Edits to a minibinder against a Bacteroidales DUF4468 protein

The target, a DUF4468 domain-containing protein from Bacteroidales: MKKIFLMLSLLISLIGTAQDKPLTYSEVIQVEGKTQSEIYGGLREWVATSFVNGKAVTQMEDQTTGTIILKAQFPFKKGGFYSAYTGKVEYILKLQSKDGRFRVEMSGITHENKPGNAPHCSLGLITTAEKSGKGGIDKGAHNKIWKEIKEKSAEQFSELITSLKALSNFSPIVEEEW

The starting binder, 73 residues long: SRALMAAVLAAIRAYLRENPDSEAAIFLRQFARFLERRLSGEPPEEDEEGEIDEEDMEIMRRLLEELERRRRQ

Co-folded model of the target and the binder:
Amino acid sequence: MKKIFLMLSLLISLIGTAQDKPLTYSEVIQVEGKTQSEIYGGLREWVATSFVNGKAVTQMEDQTTGTIILKAQFPFKKGGFYSAYTGKVEYILKLQSKDGRFRVEMSGITHENKPGNAPHCSLGLITTAEKSGKGGIDKGAHNKIWKEIKEKSAEQFSELITSLKALSNFSPIVEEEW
Amino acid sequence: SRALMAAVLAAIRAYLRENPDSEAAIFLRQFARFLERRLSGEPPEEDEEGEIDEEDMEIMRRLLEELERRRRQ
Repeated sequence: MKKIFLMLSLLISLIGTAQDKPLTYSEVIQVEGKTQSEIYGGLREWVATSFVNGKAVTQMEDQTTGTIILKAQFPFKKGGFYSAYTGKVEYILKLQSKDGRFRVEMSGITHENKPGNAPHCSLGLITTAEKSGKGGIDKGAHNKIWKEIKEKSAEQFSELITSLKALSNFSPIVEEEW
Repeated sequence: SRALMAAVLAAIRAYLRENPDSEAAIFLRQFARFLERRLSGEPPEEDEEGEIDEEDMEIMRRLLEELERRRRQ
């Protein structure tokens, strides 16, 4: 009896340590034979050509650290009885370059429905939780859309990675001399 | 599936009569308008998407059960 209680306490502790976290996708892409400066230059060009017409806003660029941070979004459209969830999914995209490689991180994934739609159908920050955590009469709909947003976010990240892996125009930025 | 949609619509209307300011009221009104169009035989609105699948049907069944449960309380 005491050994079973101790094992139960241990299992409860393990469950507690597996708490939900903000949903994040990350990947390191190898670019052999290229310096940080060459990779950074290519990433700046990729941002300029991939996010046109206000689809993203650069938050920070730092050539010294090889870092680019932008706030981006994709539309989320639903019809029928899920129409209240129509809006957008915003995210932070962080690109970090080093000699021979760069890191891509998609984080801060947040769903916001359109103005005029039911406010409680704006699901907010997307986490690793299986379900939205929202209750009420429409709990089932919340959980279905929550799952779909995760799937669409994974698809968005996969498309970004595919686009980044196709780059071949790495060259250093030569805007200044010393 | 028409019988389920009609039952859900009736339950939504009954619930909203007693709970017009419910947190879910805006959602339920949008859902009711969708059901009204489907049951009336009107063509889908241009921006409506997708067929009603089995998961959607289960969501409607559970919604019906919950609305009926709350009405008894």

The site is made mostly of target loops. One stretch carries Lys78, Phe81 and Tyr82, another runs from Gly116 to Cys121, and a third brings Ile137 and Asp138 up to a helix bearing Lys144. The binder meets them mainly with its second and third helices. Residues numbered above 73 always belong to the target.

All structures and binding effects described here are computed, and none is measured. Each variant is compared with the reference, the best design up to that point.

1. With proline in place of Ala24 and methionine in place of Ile26, predicted binding is improved. Ala24 hardly reaches the target, whereas proline rests against its Ile137, and Met26 keeps the contact with Ala118. Binder Tyr15 and Leu67 lose touch with Ile137. Proline's nonpolar ring plausibly suits that side chain, though either edit could be responsible. This variant becomes the reference.

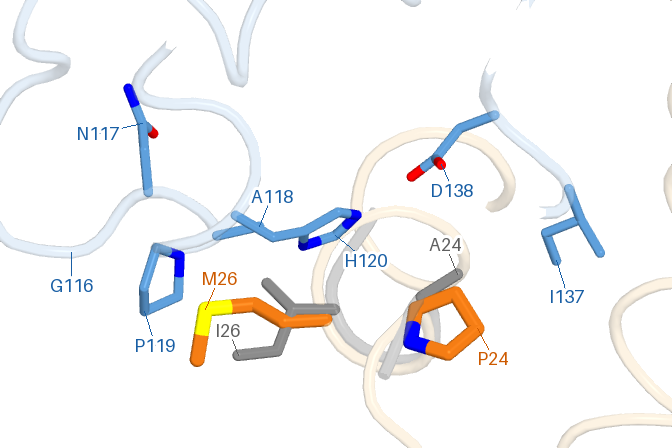
Proline in place of Ala24 and methionine in place of Ile26 near target Ala118, His120 and Ile137, with old side chains gray, new ones orange and target residues blue. Dashes in these pictures mark polar contacts in a single prediction; the discussion ignores those that don't recur across predictions.

2. Leucine in place of Phe27, together with methionine in place of Gln30, is disfavored by the calculation. In the reference, Phe27 lies against target Cys121, Asp138 and Ala141, while Gln30 touches Ala84 and hydrogen-bonds to Asn117. The variant cannot be placed reliably on the target, so its contacts offer no explanation.

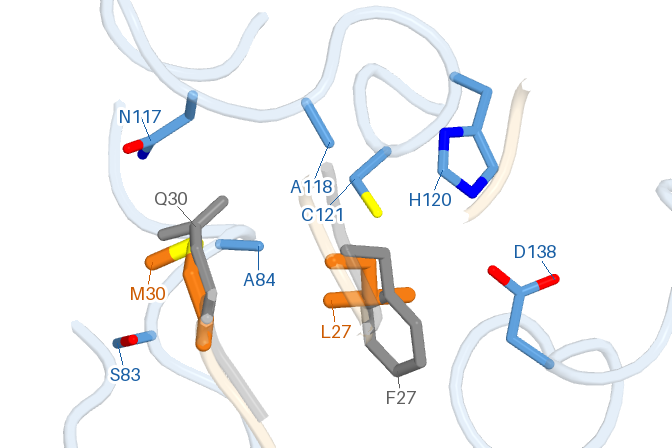
Leucine in place of Phe27 and methionine in place of Gln30, with target Ala84, Asn117, Cys121 and Asp138.

3. Glutamine in place of Phe31 brings a large predicted gain. Both side chains contact target Phe81, but binder Phe27 now also reaches Ala84 and Tyr85, while the Asp53 salt bridge to Lys144 disappears. A slimmer, polar side chain may fit better between Phe81 and the charged Asp138, letting the helix settle differently. This is the new reference.

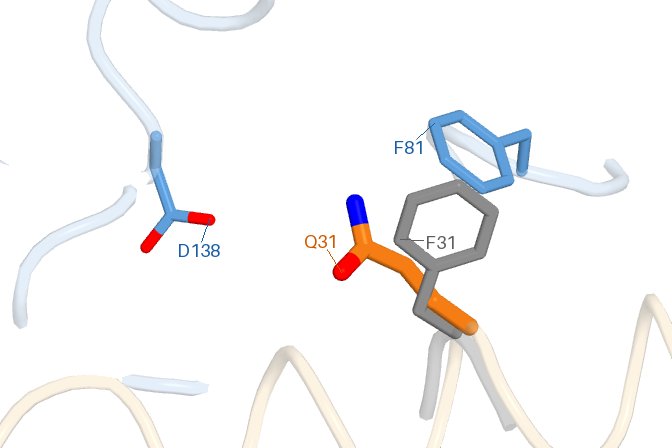
Glutamine in place of Phe31, with target Phe81 and Asp138.

4. Tryptophan in place of Phe27 weakens the modelled interaction. The larger ring keeps target His120, Cys121 and Asp138, but trades Ala84, Tyr85 and Ala141 for Phe81 and Ile137. Binder Glu55 also loses its salt bridge to Lys144. The extra bulk may be hard to accommodate without shifting the binder.

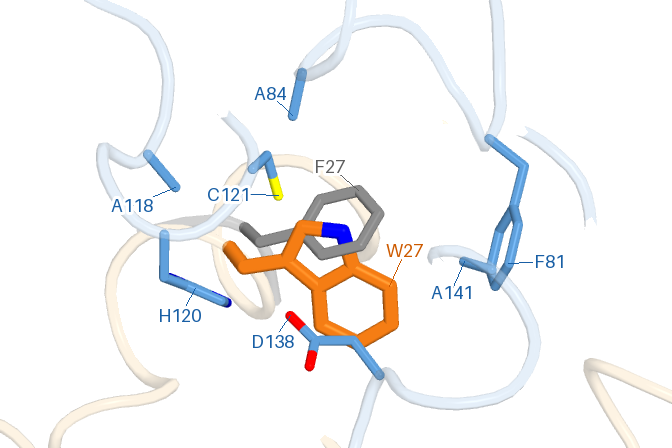
Tryptophan in place of Phe27, with target Phe81, His120, Cys121 and Asp138.

5. Predicted binding is sharply reduced by leucine in place of Phe34 and arginine in place of Glu66. Leucine retains the contacts with target Gly80 and Phe81, using a smaller side chain. Arg66 still touches Ile137 and adds a hydrogen bond to its backbone, but brings a positive charge close to Lys139. Repulsion there or poorer coverage of Phe81 could account for the loss.

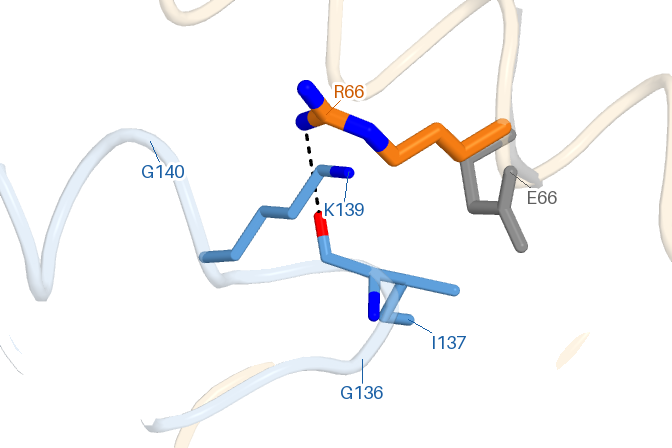
Arginine in place of Glu66, with target Ile137 and Lys139.

6. Arginine in place of Glu55 and glutamine in place of Glu66 are predicted to destabilize the complex greatly. Glu55 forms a salt bridge with target Lys144, whereas arginine finds no lasting partner. Gln66 still lies against Ile137. The lost charge pair is a likely cause, although neutralizing position 66 may also matter.

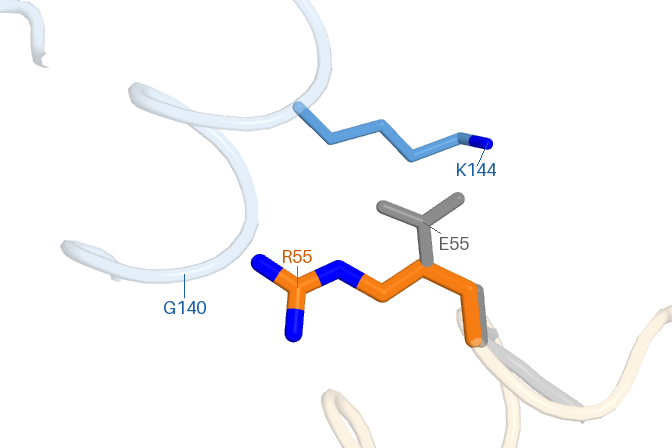
Arginine in place of Glu55, with target Gly140 and Lys144.

7. Alanine in place of Pro24 and phenylalanine in place of Gln31, both returns to starting residues, give a large predicted loss. Alanine only grazes target Ile137, where proline sat against it. Phe31 still contacts Phe81, but binder Phe27 withdraws from Ala84, Tyr85 and His120. This agrees with variant 3, without showing how much proline contributes.

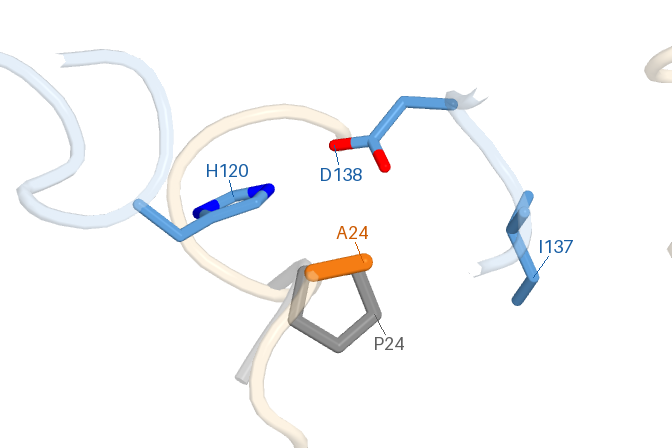
Alanine in place of Pro24, with target His120, Ile137 and Asp138.

8. The calculation strongly disfavors glutamine in place of Asp47. This binder loop residue lies against target Lys77, while glutamine merely brushes Gly79. The nearby salt bridge from binder Glu49 to Lys78 is lost too. Negative charge probably helps hold the loop against these lysines.

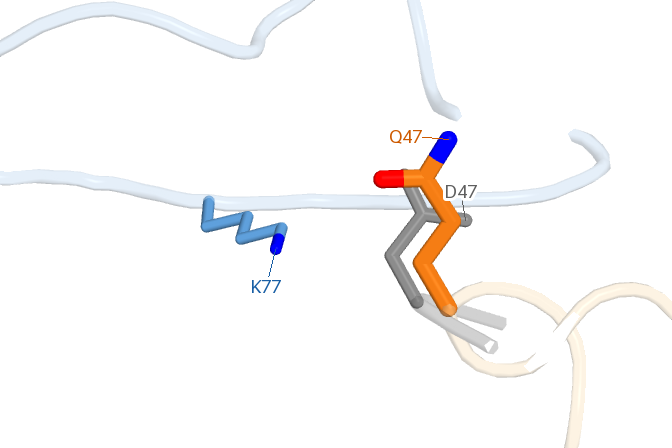
Glutamine in place of Asp47, with target Lys77.

9. With lysine in place of Glu23 and asparagine in place of Pro24, the modelled interaction gets weaker. Lysine scarcely touches target His120, against which glutamate rested, while Asn24 maintains contact with Ile137. The looser hold on His120 may be the cause, or a polar amide may suit Ile137 less well than proline does.

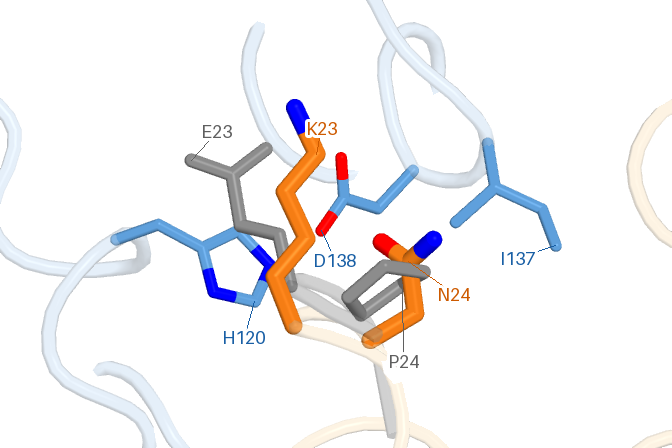
Lysine in place of Glu23 and asparagine in place of Pro24, with target His120, Ile137 and Asp138.

10. Methionine in place of Gln31 greatly reduces predicted binding. Contact with target Phe81 persists, but binder Phe27 leaves Ala84, Tyr85 and His120, as it does in variant 7. Methionine is close to glutamine in size and flexibility, which suggests that the polar amide matters beyond simply being slimmer than phenylalanine.

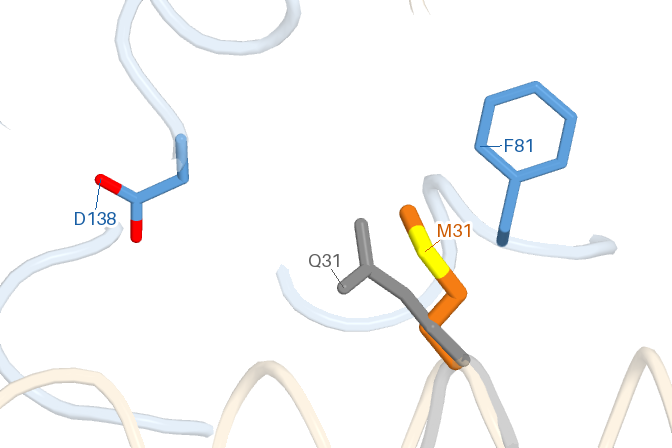
Methionine in place of Gln31, with target Phe81 and Asp138.

11. Isoleucine in place of Leu63 produces a predicted loss. It keeps leucine's contact with target Ile137 and adds Phe81, yet binder Phe27 loses Ala84, Tyr85 and His120. Isoleucine branches close to the backbone, and that shape may fit poorly here despite the added contact.

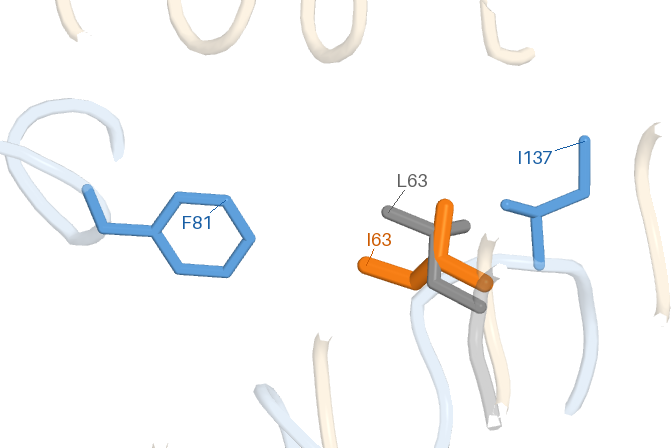
Isoleucine in place of Leu63, with target Phe81 and Ile137.

12. Lysine in place of Glu55, paired with glutamine in place of Glu66, makes the modelled interaction much weaker. As in variant 6, position 55 gives up its salt bridge to target Lys144 and makes no stable contact, while Gln66 stays on Ile137. A positive charge facing lysine is presumably unwelcome, but both variants share Gln66, so the effects remain entangled.

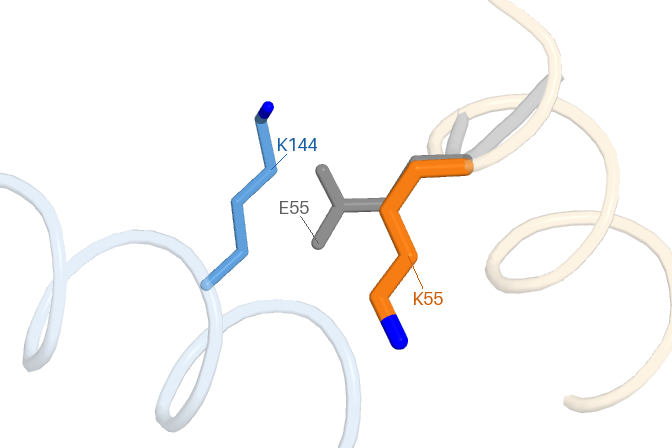
Lysine in place of Glu55, with target Lys144.

13. Isoleucine in place of Gln31 is predicted to destabilize the complex. It touches target Phe81 as glutamine does, but binder Phe27 loses Ala84, and Gln30 exchanges its hydrogen bond to Ser83 for bonds to Asn117 and the Ala118 backbone. Again, a nonpolar side chain seems less suitable here, even beside an aromatic ring.

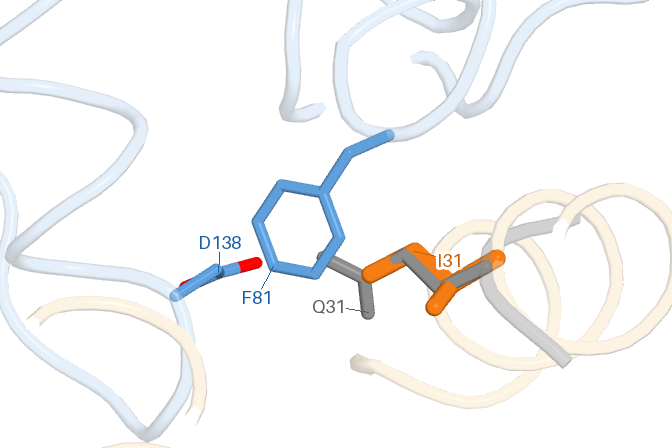
Isoleucine in place of Gln31, with target Phe81 and Asp138.

14. A large predicted loss follows from methionine in place of Glu23 and histidine in place of Gln31. Met23 retains little of glutamate's contact with target His120. His31 stays against Phe81 and adds a hydrogen bond to its backbone, while binder Phe27 loses Ala84 and Ala141. Polarity alone may not suffice at position 31, though the edit at 23 could equally explain the result.

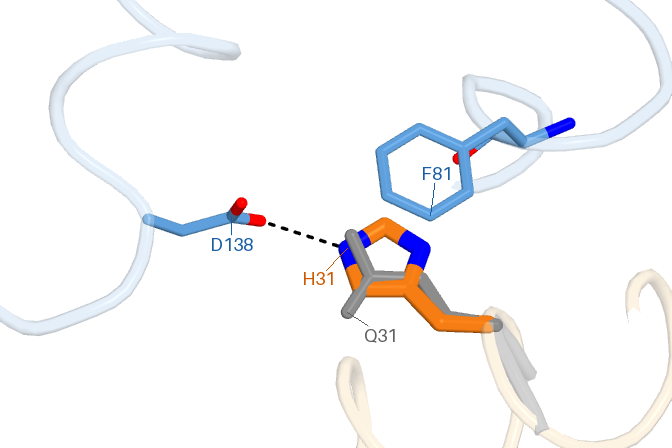
Histidine in place of Gln31, with target Phe81 and Asp138.

15. Glutamine in place of Leu35 is strongly disfavored by the calculation. Leucine sits against target Phe81, which glutamine barely reaches, and binder Phe27 loses Ala84, Tyr85 and Ala141. Position 35 apparently needs a nonpolar surface against the ring. The residue favored at 31 is thus disfavored just one helical turn away.

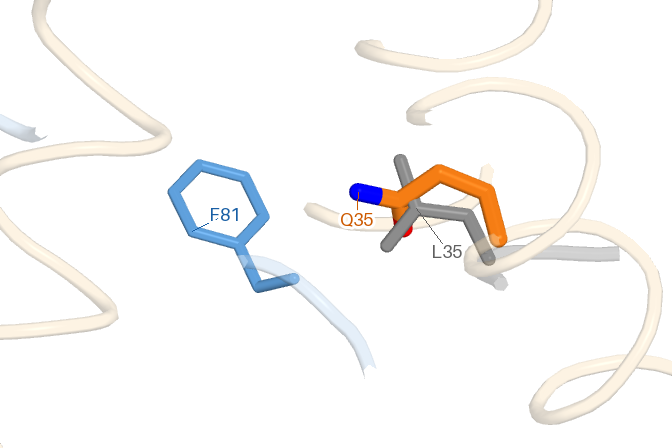
Glutamine in place of Leu35, with target Phe81.

16. With glutamate in place of Arg2 and glutamine in place of Met26, predicted binding is greatly reduced. Position 2 has no persistent target contact in either form. Gln26 keeps methionine's contact with target Ala118 and adds hydrogen bonds to the backbone of Gly116 and Asn117. The contacts do not explain the loss, and neither edit can be singled out.

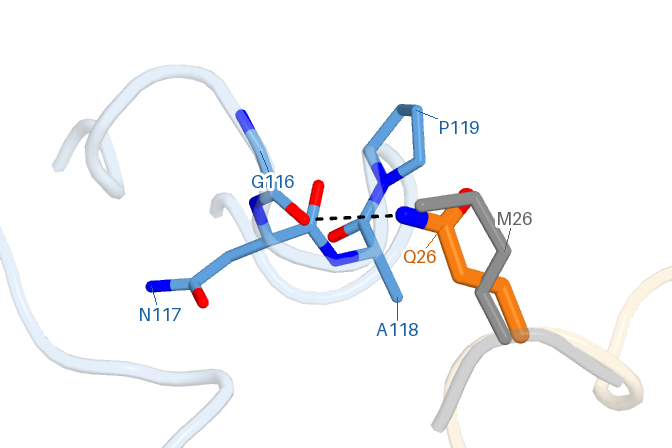
Glutamine in place of Met26, with target Gly116, Asn117 and Ala118.

17. Alanine in place of Phe27 and methionine in place of Leu63 are predicted to stabilize the complex. Alanine gives up nearly all of the ring's broad contact with the target, while Met63 spans Ile137 and Phe81. Binder Gln31 gains a hydrogen bond to Asp138, Glu23 gains a backbone hydrogen bond to His120, and Tyr15 returns to Ile137. Removing the ring may let its neighbors approach, and flexible methionine may fit where isoleucine did not. The gain belongs to the pair, which is carried into the new reference.

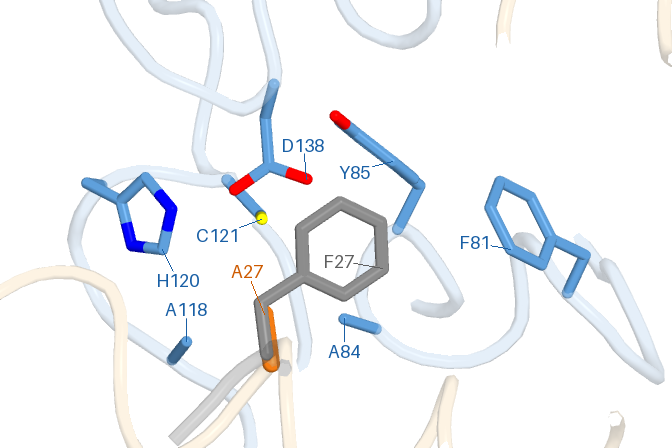
Alanine in place of Phe27, with target Ala84, His120, Cys121 and Asp138.

18. Phenylalanine in place of Asn19 and tyrosine in place of Glu48 leave predicted binding essentially unchanged. Position 19 makes no regular target contact before or after. Glu48 touches target Gly80, whereas tyrosine lies along Lys77, Lys78 and Gly79. Binder Glu49 loses its salt bridge to Lys78, and Leu35 leaves Phe81, so gains and losses may cancel. The reference stays as it is.

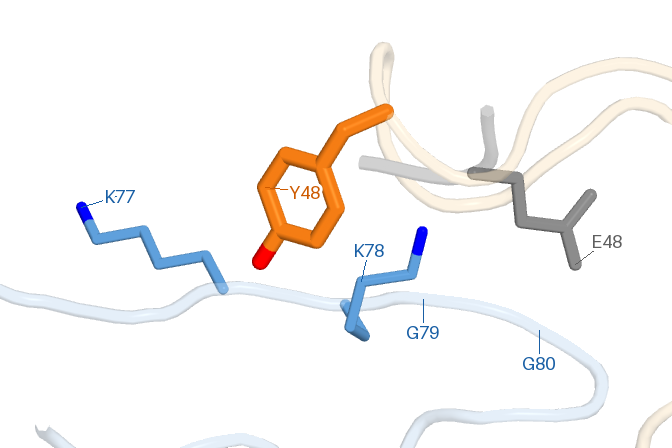
Tyrosine in place of Glu48, with target Lys77, Lys78, Gly79 and Gly80.

The best design overall is variant 17, which carries Pro24, Met26, Ala27, Gln31 and Met63. Its interface is modelled with confidence, and its predicted binding is greatly improved over the start.

The final sequence: SRALMAAVLAAIRAYLRENPDSEPAMALRQQARFLERRLSGEPPEEDEEGEIDEEDMEIMRRMLEELERRRRQ

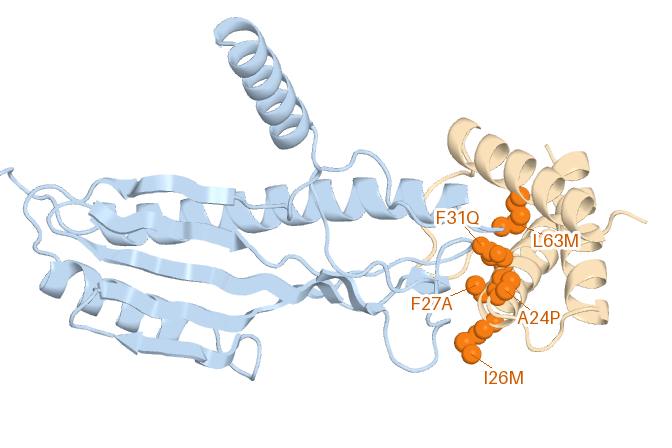
The final complex, with the target pale blue, the binder pale orange and the side chains that differ from the start as orange spheres.

The predictions favor a binder that covers target Phe81 and Ile137 with mostly nonpolar side chains. Binder Phe34, Leu35 and Met60 meet Phe81, while Tyr15, Pro24, Leu28 and Leu67 meet Ile137, and Met63 joins the two patches. Nearby, Met26 rests on target Ala118, and Ile59 lies between Tyr82 and Lys144. Position 31 is the polar exception: glutamine, which in the final model touches Phe81 and hydrogen-bonds to Asp138, is favored over phenylalanine, methionine and isoleucine. Position 27 can be as small as alanine, at least alongside Met63.

Around this center, the predictions favor acidic residues facing the target's lysines: Asp47 near Lys77, Glu49 at Lys78, and Glu55 and Asp56 at Lys144. They also favor keeping Glu23 against His120. The single edits they disfavor include tryptophan at 27, glutamine at 35 or 47 and isoleucine at 63. On the less direct evidence of paired edits, they also argue against positive charge at 23, 55 or 66.